# Variants of a minibinder against a HIT family protein

The target was a HIT family protein from Holdemanella: MKNQNCAYCMEGELVAAFEIKICELESSKVYLFKEQSYMGRVIVAHKKHVSEIVEKRAIPMGDINNIACAMHEIFNPDKVNYGAYGDTVHHHLHVVSKYKDGYEWGWCIRYESWC

The starting binder: SSEHNMKQLKFMLKLAIYLLIKENGKSKKEEKKIKKKAKKAEKKIAKEYGIKLSEKEQDELVDEMYEIVVQIIKENN

Structure prediction before any mutation:
């Protein structure tokens, strides 16, 4: 389901301003976030226009698992964190690799990854 | 630095290739398709970080990263 007013559905200028599309998985579109205080930070946006995980089809957890496994195999982080943010936008998640001596260890994902 | 930016390009290219292999499988037919998609992502990432690569260098980098990812998957299975 597409919504013409949604940046992720239309992959419009707002998405292009902050993100670079990498690929699609079973239920999601995967983007590189241009800001990289968390090295390798990606955005996982559901393929369908859903606003929140309470919509039963909105949970791309298999895709998140695959991304976290890939990050561990390629980057060997201490942990992979993920979180859903955004009160008014298409359902999407940030997925990040974290290192014990690295950026923001011990804290939740910083939504604005600088200052 | 250009070294940091190249490291970022390689990092992201490996992740993209890994996920594309998960989506499509490792067959020889799918390898060409995966490399073509990876090269499209490579061009966008390189442009974002101001990295200039010739067409030959782009193909060589995708080939190199593909082999690295295939080896990683093989070693972890």
């Amino acid at each position: 389901m597409k919504n013409q007013n949604c940046a992720y559905c239309m992959e419009g200028e707002l998405v292009a301003a902050f993100e670079i599309k990498i690929c699609e998985l079973e239920s999601s579109k995967v983007y590189l976030f241009k800001e990289q205080s968390y090295m390798g930070r990606v955005i996982v946006a559901h393929k369908k226009h859903v606003s929140e995980i309470v919509e039963k089809r909105a949970i791309p957890m298999g895709d998140i698992n695959n991304i976290a496994c890939a990050m561990h195999e390629i980057f060997n982080p201490d942990k992979v964190n993920y979180g859903a943010y955004g009160d008014t936008v298409h359902h999407h998640l940030h997925v990040v690799s974290k290192y014990k001596d690295g950026y923001e260890w011990g804290w939740c994902i910083r939504y604005e990854s600088w200052c | 630095s250009s070294e940091h930016n190249m490291k970022q390009l390689k990092f992201m290219l490996k992740l993209a290739i890994y996920l594309l292999i998960k989506e499509n499988g490792k067959s020889k037919k799918e390898e060409k398709k995966i490399k073509k998609k990876a090269k499209k992502a490579e061009k966008k990432i390189a442009k974002e970080y101001g990295i200039k690569l010739s067409e030959k260098e782009q193909d060589e980098l995708v080939d190199e990263m593909y082999e690295i990812v295939v080896q990683i998957i093989k070693e972890n299975n």

All structures and binding outcomes here were computed, not measured.

1. Tyr18Phe removed the hydroxyl from a helix 1 tyrosine that lay against target Ala70, Glu73 and Ile74 and hydrogen-bonded to Glu73. The binder with Phe18 was predicted to underperform the starting baseline. It could not be placed reliably, but losing that hydrogen bond was a plausible cause.

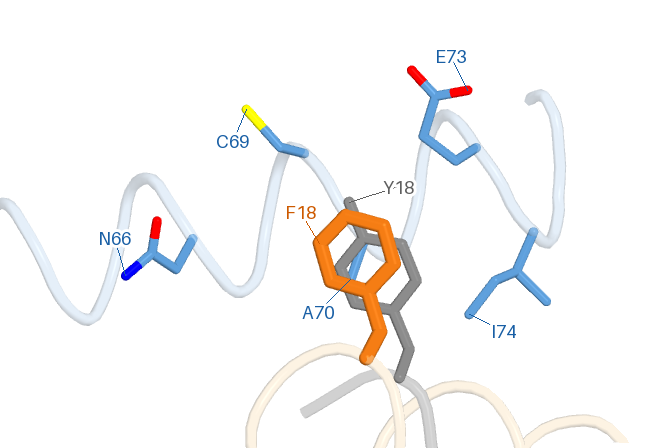
Tyr18Phe near target Ala70, Glu73 and Ile74, with the old side chain gray, the new one orange and target residues blue. Only one of the repeated predictions is pictured each time, with dashes for its possible hydrogen bonds; the text follows the consensus of the predictions, so the two can differ.

2. Tyr49Leu replaced a helix 2 ring that grazed target Leu32, Lys34 and Gln36. Afterward, the binder was expected to bind much as before, and the baseline stood. Leu49 made no lasting contact, and binder Gln8 and Ile45 let go of a hydrogen bond to target Gln36 and packing with Ile20, respectively, apparently at little cost.

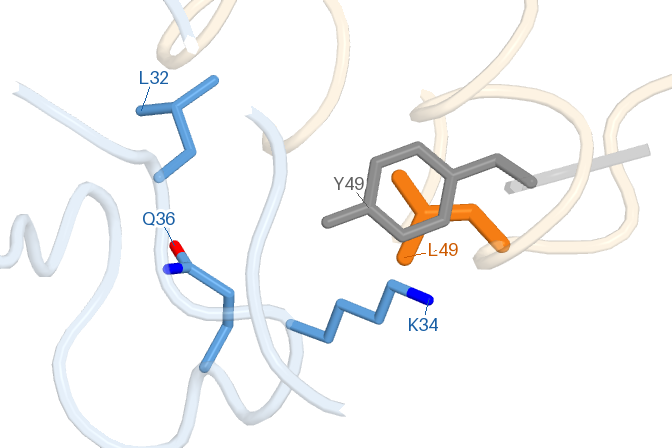
Tyr49Leu beside target Leu32, Lys34 and Gln36.

3. Glu48Asp and Ile72Ala shortened two side chains. Glu48, in helix 2, touched target Ile20 and salt-bridged to Lys34, while Ile72, in helix 3, met target Glu73. Predicted engagement fell below the baseline, with no dependable pose. A strained salt bridge, lost packing or both could have been responsible.

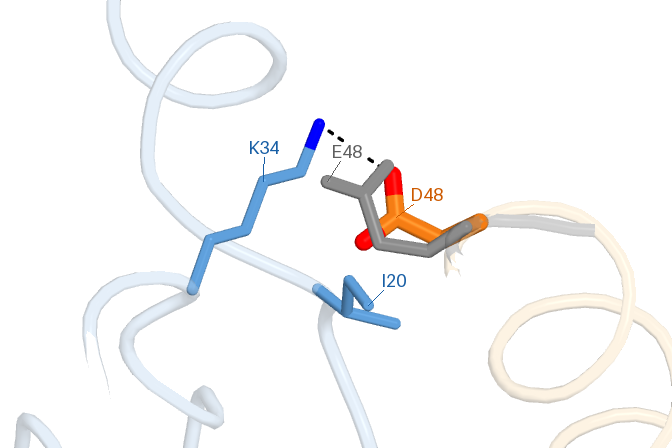
Glu48Asp with target Ile20 and Lys34.

4. Leu19Met changed a helix 1 residue resting on target Cys23 and Ile67. This variant was modelled to bind about as tightly as the baseline and was not kept. Met19 touched target Leu25 and Ile67, though some contacts elsewhere lapsed. A flexible hydrophobic chain seemed an adequate substitute.

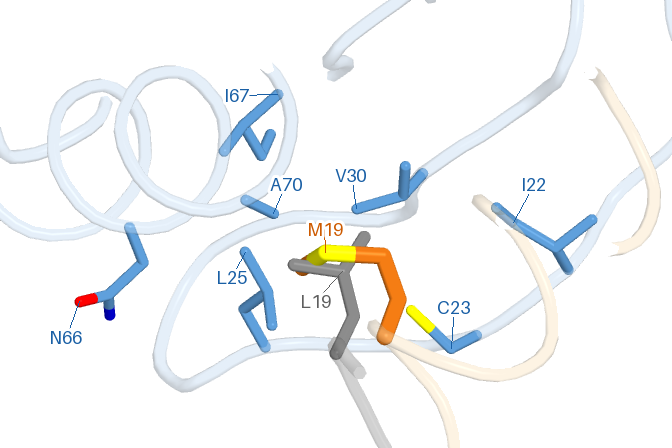
Leu19Met among target Cys23, Leu25 and Ile67.

5. Leu19Asp put a carboxylate where leucine met target Cys23 and Ile67. The binder with Asp19 was predicted to fall far short of the baseline. No convincing pose emerged, probably because stripping water from a charge is costly against a nonpolar patch.

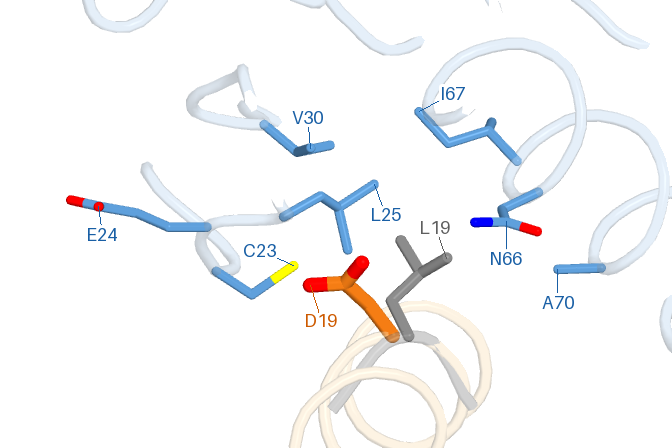
Leu19Asp laid onto the baseline pose, near target Cys23, Val30 and Ile67.

6. Leu19Phe brought an aromatic ring to the same contact with target Cys23 and Ile67. After this change, the binder was expected to bind more loosely than the baseline. Its placement was uncertain, but the rigid ring may have been too bulky for a site that accepted methionine.

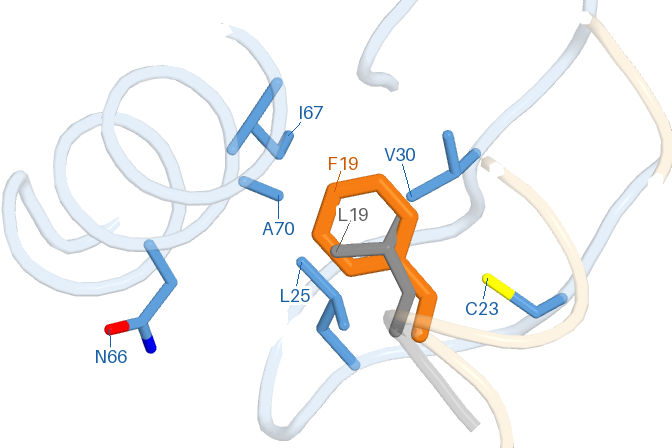
Leu19Phe with target Cys23, Leu25 and Ile67.

7. Leu19Ile moved the branch point of the side chain facing target Cys23 and Ile67. Computed engagement was reduced relative to the baseline, and the pose was unresolved. Since the two residues are isomers, shape presumably mattered as well as hydrophobicity.

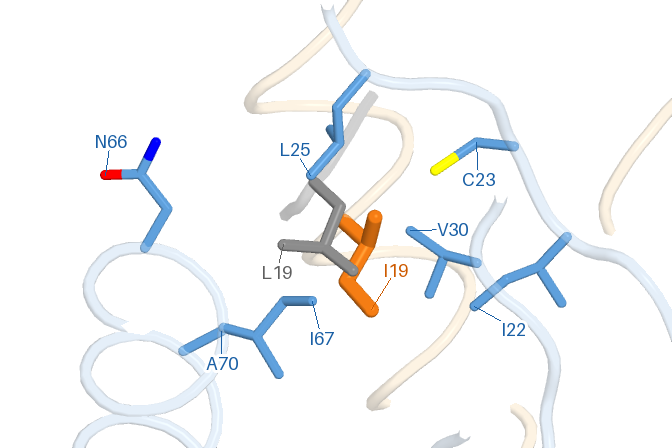
Leu19Ile beside target Cys23, Val30 and Ile67.

8. Phe11Gly deleted a helix 1 side chain that contacted target Met39, Gly40 and Phe75. The variant was predicted to bind far more tightly and became the baseline. Gly11 only brushed target Ile74 and Phe75, and binder Gln8 and Asn76 lost packing, so the contacts did not explain the gain. Perhaps the ring had hindered the helix from seating.

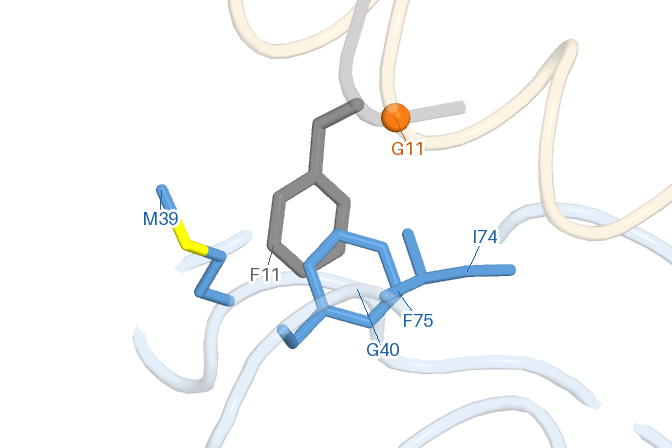
Phe11Gly with target Met39, Gly40, Ile74 and Phe75.

9. Ala16Tyr and Leu19Gln came together in helix 1, where Ala16 touched target Ile22 and Leu19 now met target Cys23, Asn66 and Ile67. The binder with both was predicted to trail the baseline by a wide margin and had no trustworthy pose. Crowding at 16 or a polar amide at 19 could each have contributed.

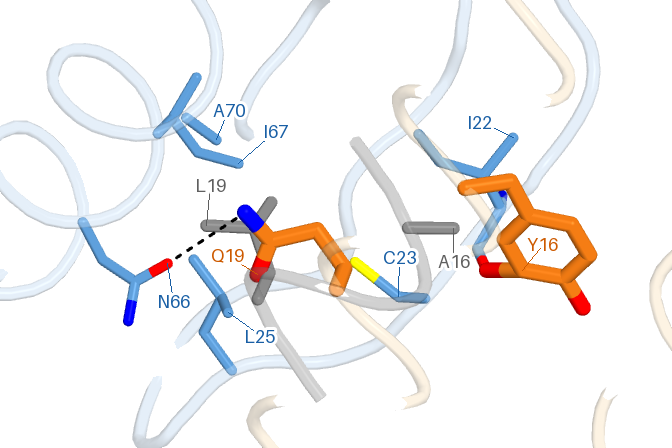
Leu19Gln and Ala16Tyr near target Ile22, Cys23 and Ile67.

10. Lys7Glu and Met12Gly altered helix 1, where Lys7 leaned on target Met39, and Met12 on target Leu32, Gly40 and Phe75. Afterward, the binder was expected to bind more tightly, and both changes entered the baseline. Glu7 held no steady contact and Gly12 skimmed target Ile22. Binder Tyr18 gained target Cys69, while binder Ile45 shifted from target Ile20 to Ile22. Less bulk may have let the helices resettle, but neither change was tested alone.

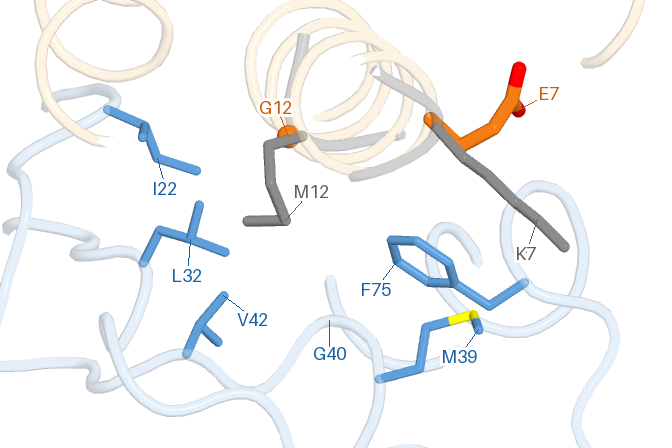
Met12Gly and Lys7Glu with target Ile22, Leu32, Met39 and Phe75.

11. Leu15Ile reshaped a helix 1 side chain touching target Ile22 and Ile74. Modelled engagement was comparable to the baseline, which stayed. Ile15 kept target Ile22 and traded Ile74 for Gly40, Val42 and Phe75, suggesting a hydrophobic surface broad enough for either shape.

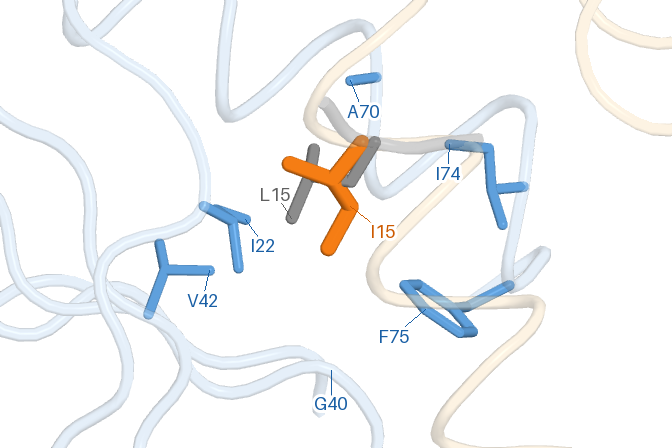
Leu15Ile among target Ile22, Val42, Ile74 and Phe75.

12. Leu19Lys introduced a positive charge where leucine nestled among target Cys23, Val30, Asn66 and Ile67. This variant was predicted to bind far less tightly than the baseline and could not be positioned with confidence. Taken with aspartate, it implied that the patch rejected charge of either sign.

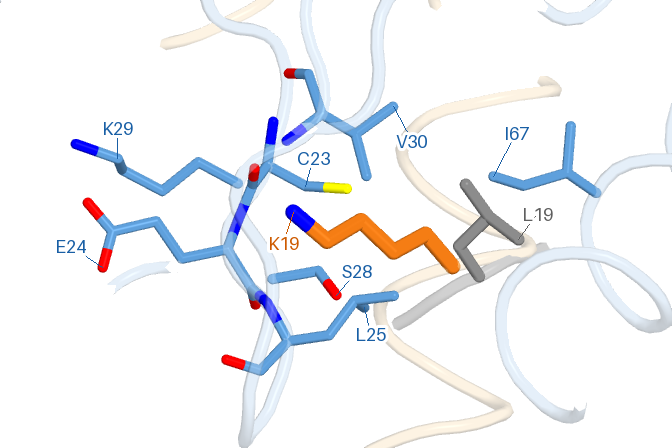
Leu19Lys laid onto the baseline pose, near target Cys23, Val30 and Ile67.

13. Gln8Val swapped a polar helix 1 residue lying against target Gln36 for a small hydrophobic one. The binder with Val8 was predicted to outbind the baseline and replaced it. Valine kept Gln36 and added target Met39, while binder Leu15 exchanged target Ile22 for Ala70 and Phe75. Better nonpolar packing was the likely reason.

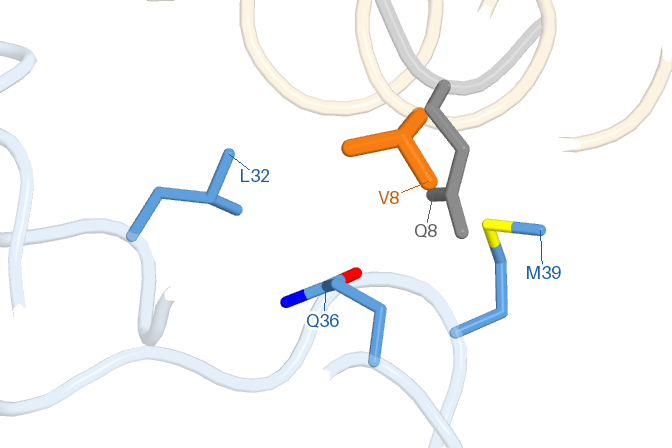
Gln8Val beside target Leu32, Gln36 and Met39.

14. His4Arg and Tyr18Lys changed helix 1, where His4 scarcely reached target Gln36 and Met39, and Tyr18 covered target Cys69 and Ala70. With both, the binder was expected to bind as before, so neither was kept. Arg4 hydrogen-bonded to the target backbone at Gln36 and Ser37 and touched Met39. Lys18 retained Ala70 and salt-bridged to target Glu73. These polar gains may merely have offset lost packing.

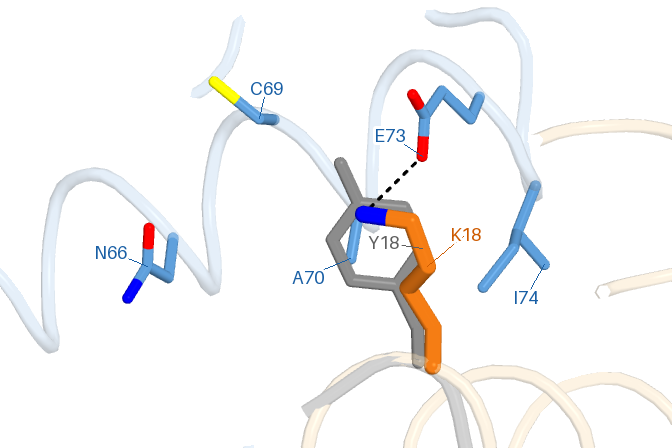
Tyr18Lys with target Cys69, Ala70 and Glu73.

15. Lys14Arg and Asn76His replaced a helix 1 contact with target Ile74 and a helix 3 hydrogen-bond partner of target Glu73. Predicted engagement was similar to the baseline, which was retained. Both interactions survived, and His76 also packed against Glu73, so the new residues seemed to do much the same jobs.

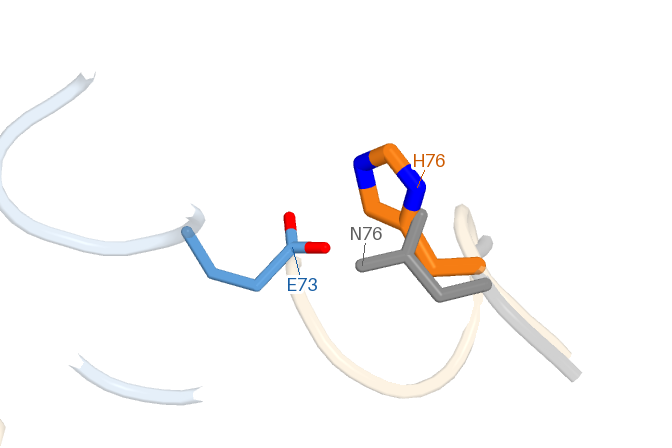
Asn76His beside target Glu73.

16. Glu7Ile and Ala16Tyr changed helix 1 residues that, in this baseline, touched target Met39 and Ile22, respectively. The variant was computed to bind far less tightly and was dropped. Ile7 still met Met39, and Tyr16 contacted target Ile22 and Cys23, hydrogen-bonding to the Ile22 backbone. However, binder Leu15, Tyr18 and Leu19 lost target Phe75, Cys69 and Asn66, respectively. The ring may have levered the helix out of position, although Ala16Tyr was never tried alone.

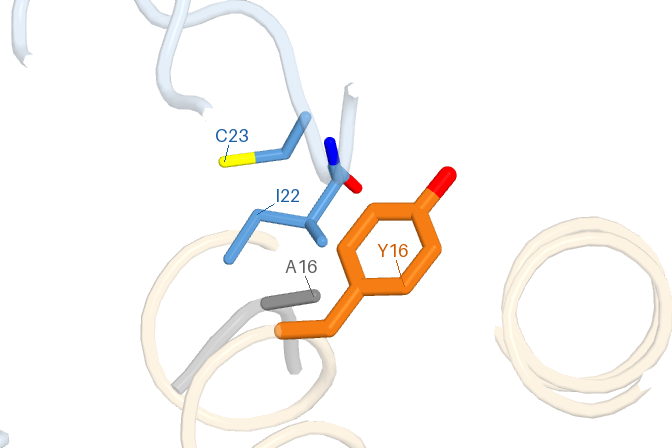
Ala16Tyr with target Ile22 and Cys23.

The best design was variant 13, which carried Lys7Glu, Gln8Val, Phe11Gly and Met12Gly and was predicted to bind far better than the start: SSEHNMEVLKGGLKLAIYLLIKENGKSKKEEKKIKKKAKKAEKKIAKEYGIKLSEKEQDELVDEMYEIVVQIIKENN

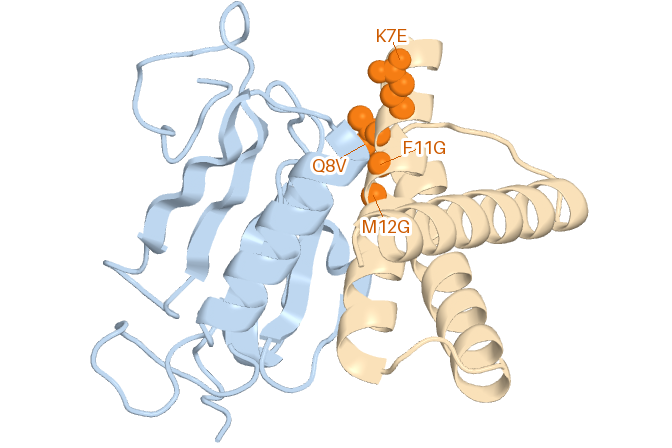
The final complex, with the target pale blue, the binder pale orange and side chains differing from the start as orange spheres.

The predictions favored an interface carried by binder helix 1, with Leu15 against target Ala70, Met71, Ile74 and Phe75, and Leu19 against target Cys23, Val30, Asn66 and Ile67. Position 15 accepted leucine or isoleucine, whereas 19 wanted leucine or methionine. Valine suited position 8, beside target Met39, and tyrosine was preferred to phenylalanine at 18. Small residues were favored along the same face: glycine at 11 and, on evidence from paired changes only, glycine at 12 and alanine at 16.

The other helices supported this in the model. Binder Ile45 supplied hydrophobic contact with target Ile20, Ile22 and Leu32, binder Glu48 paired with target Lys34, and binder Ile72 and Asn76 met target Glu73. The predictions argued against charge, an aromatic ring or beta-branching at 19, against phenylalanine at 11 and probably bulk at 16, and against shortening 48 and 72 together.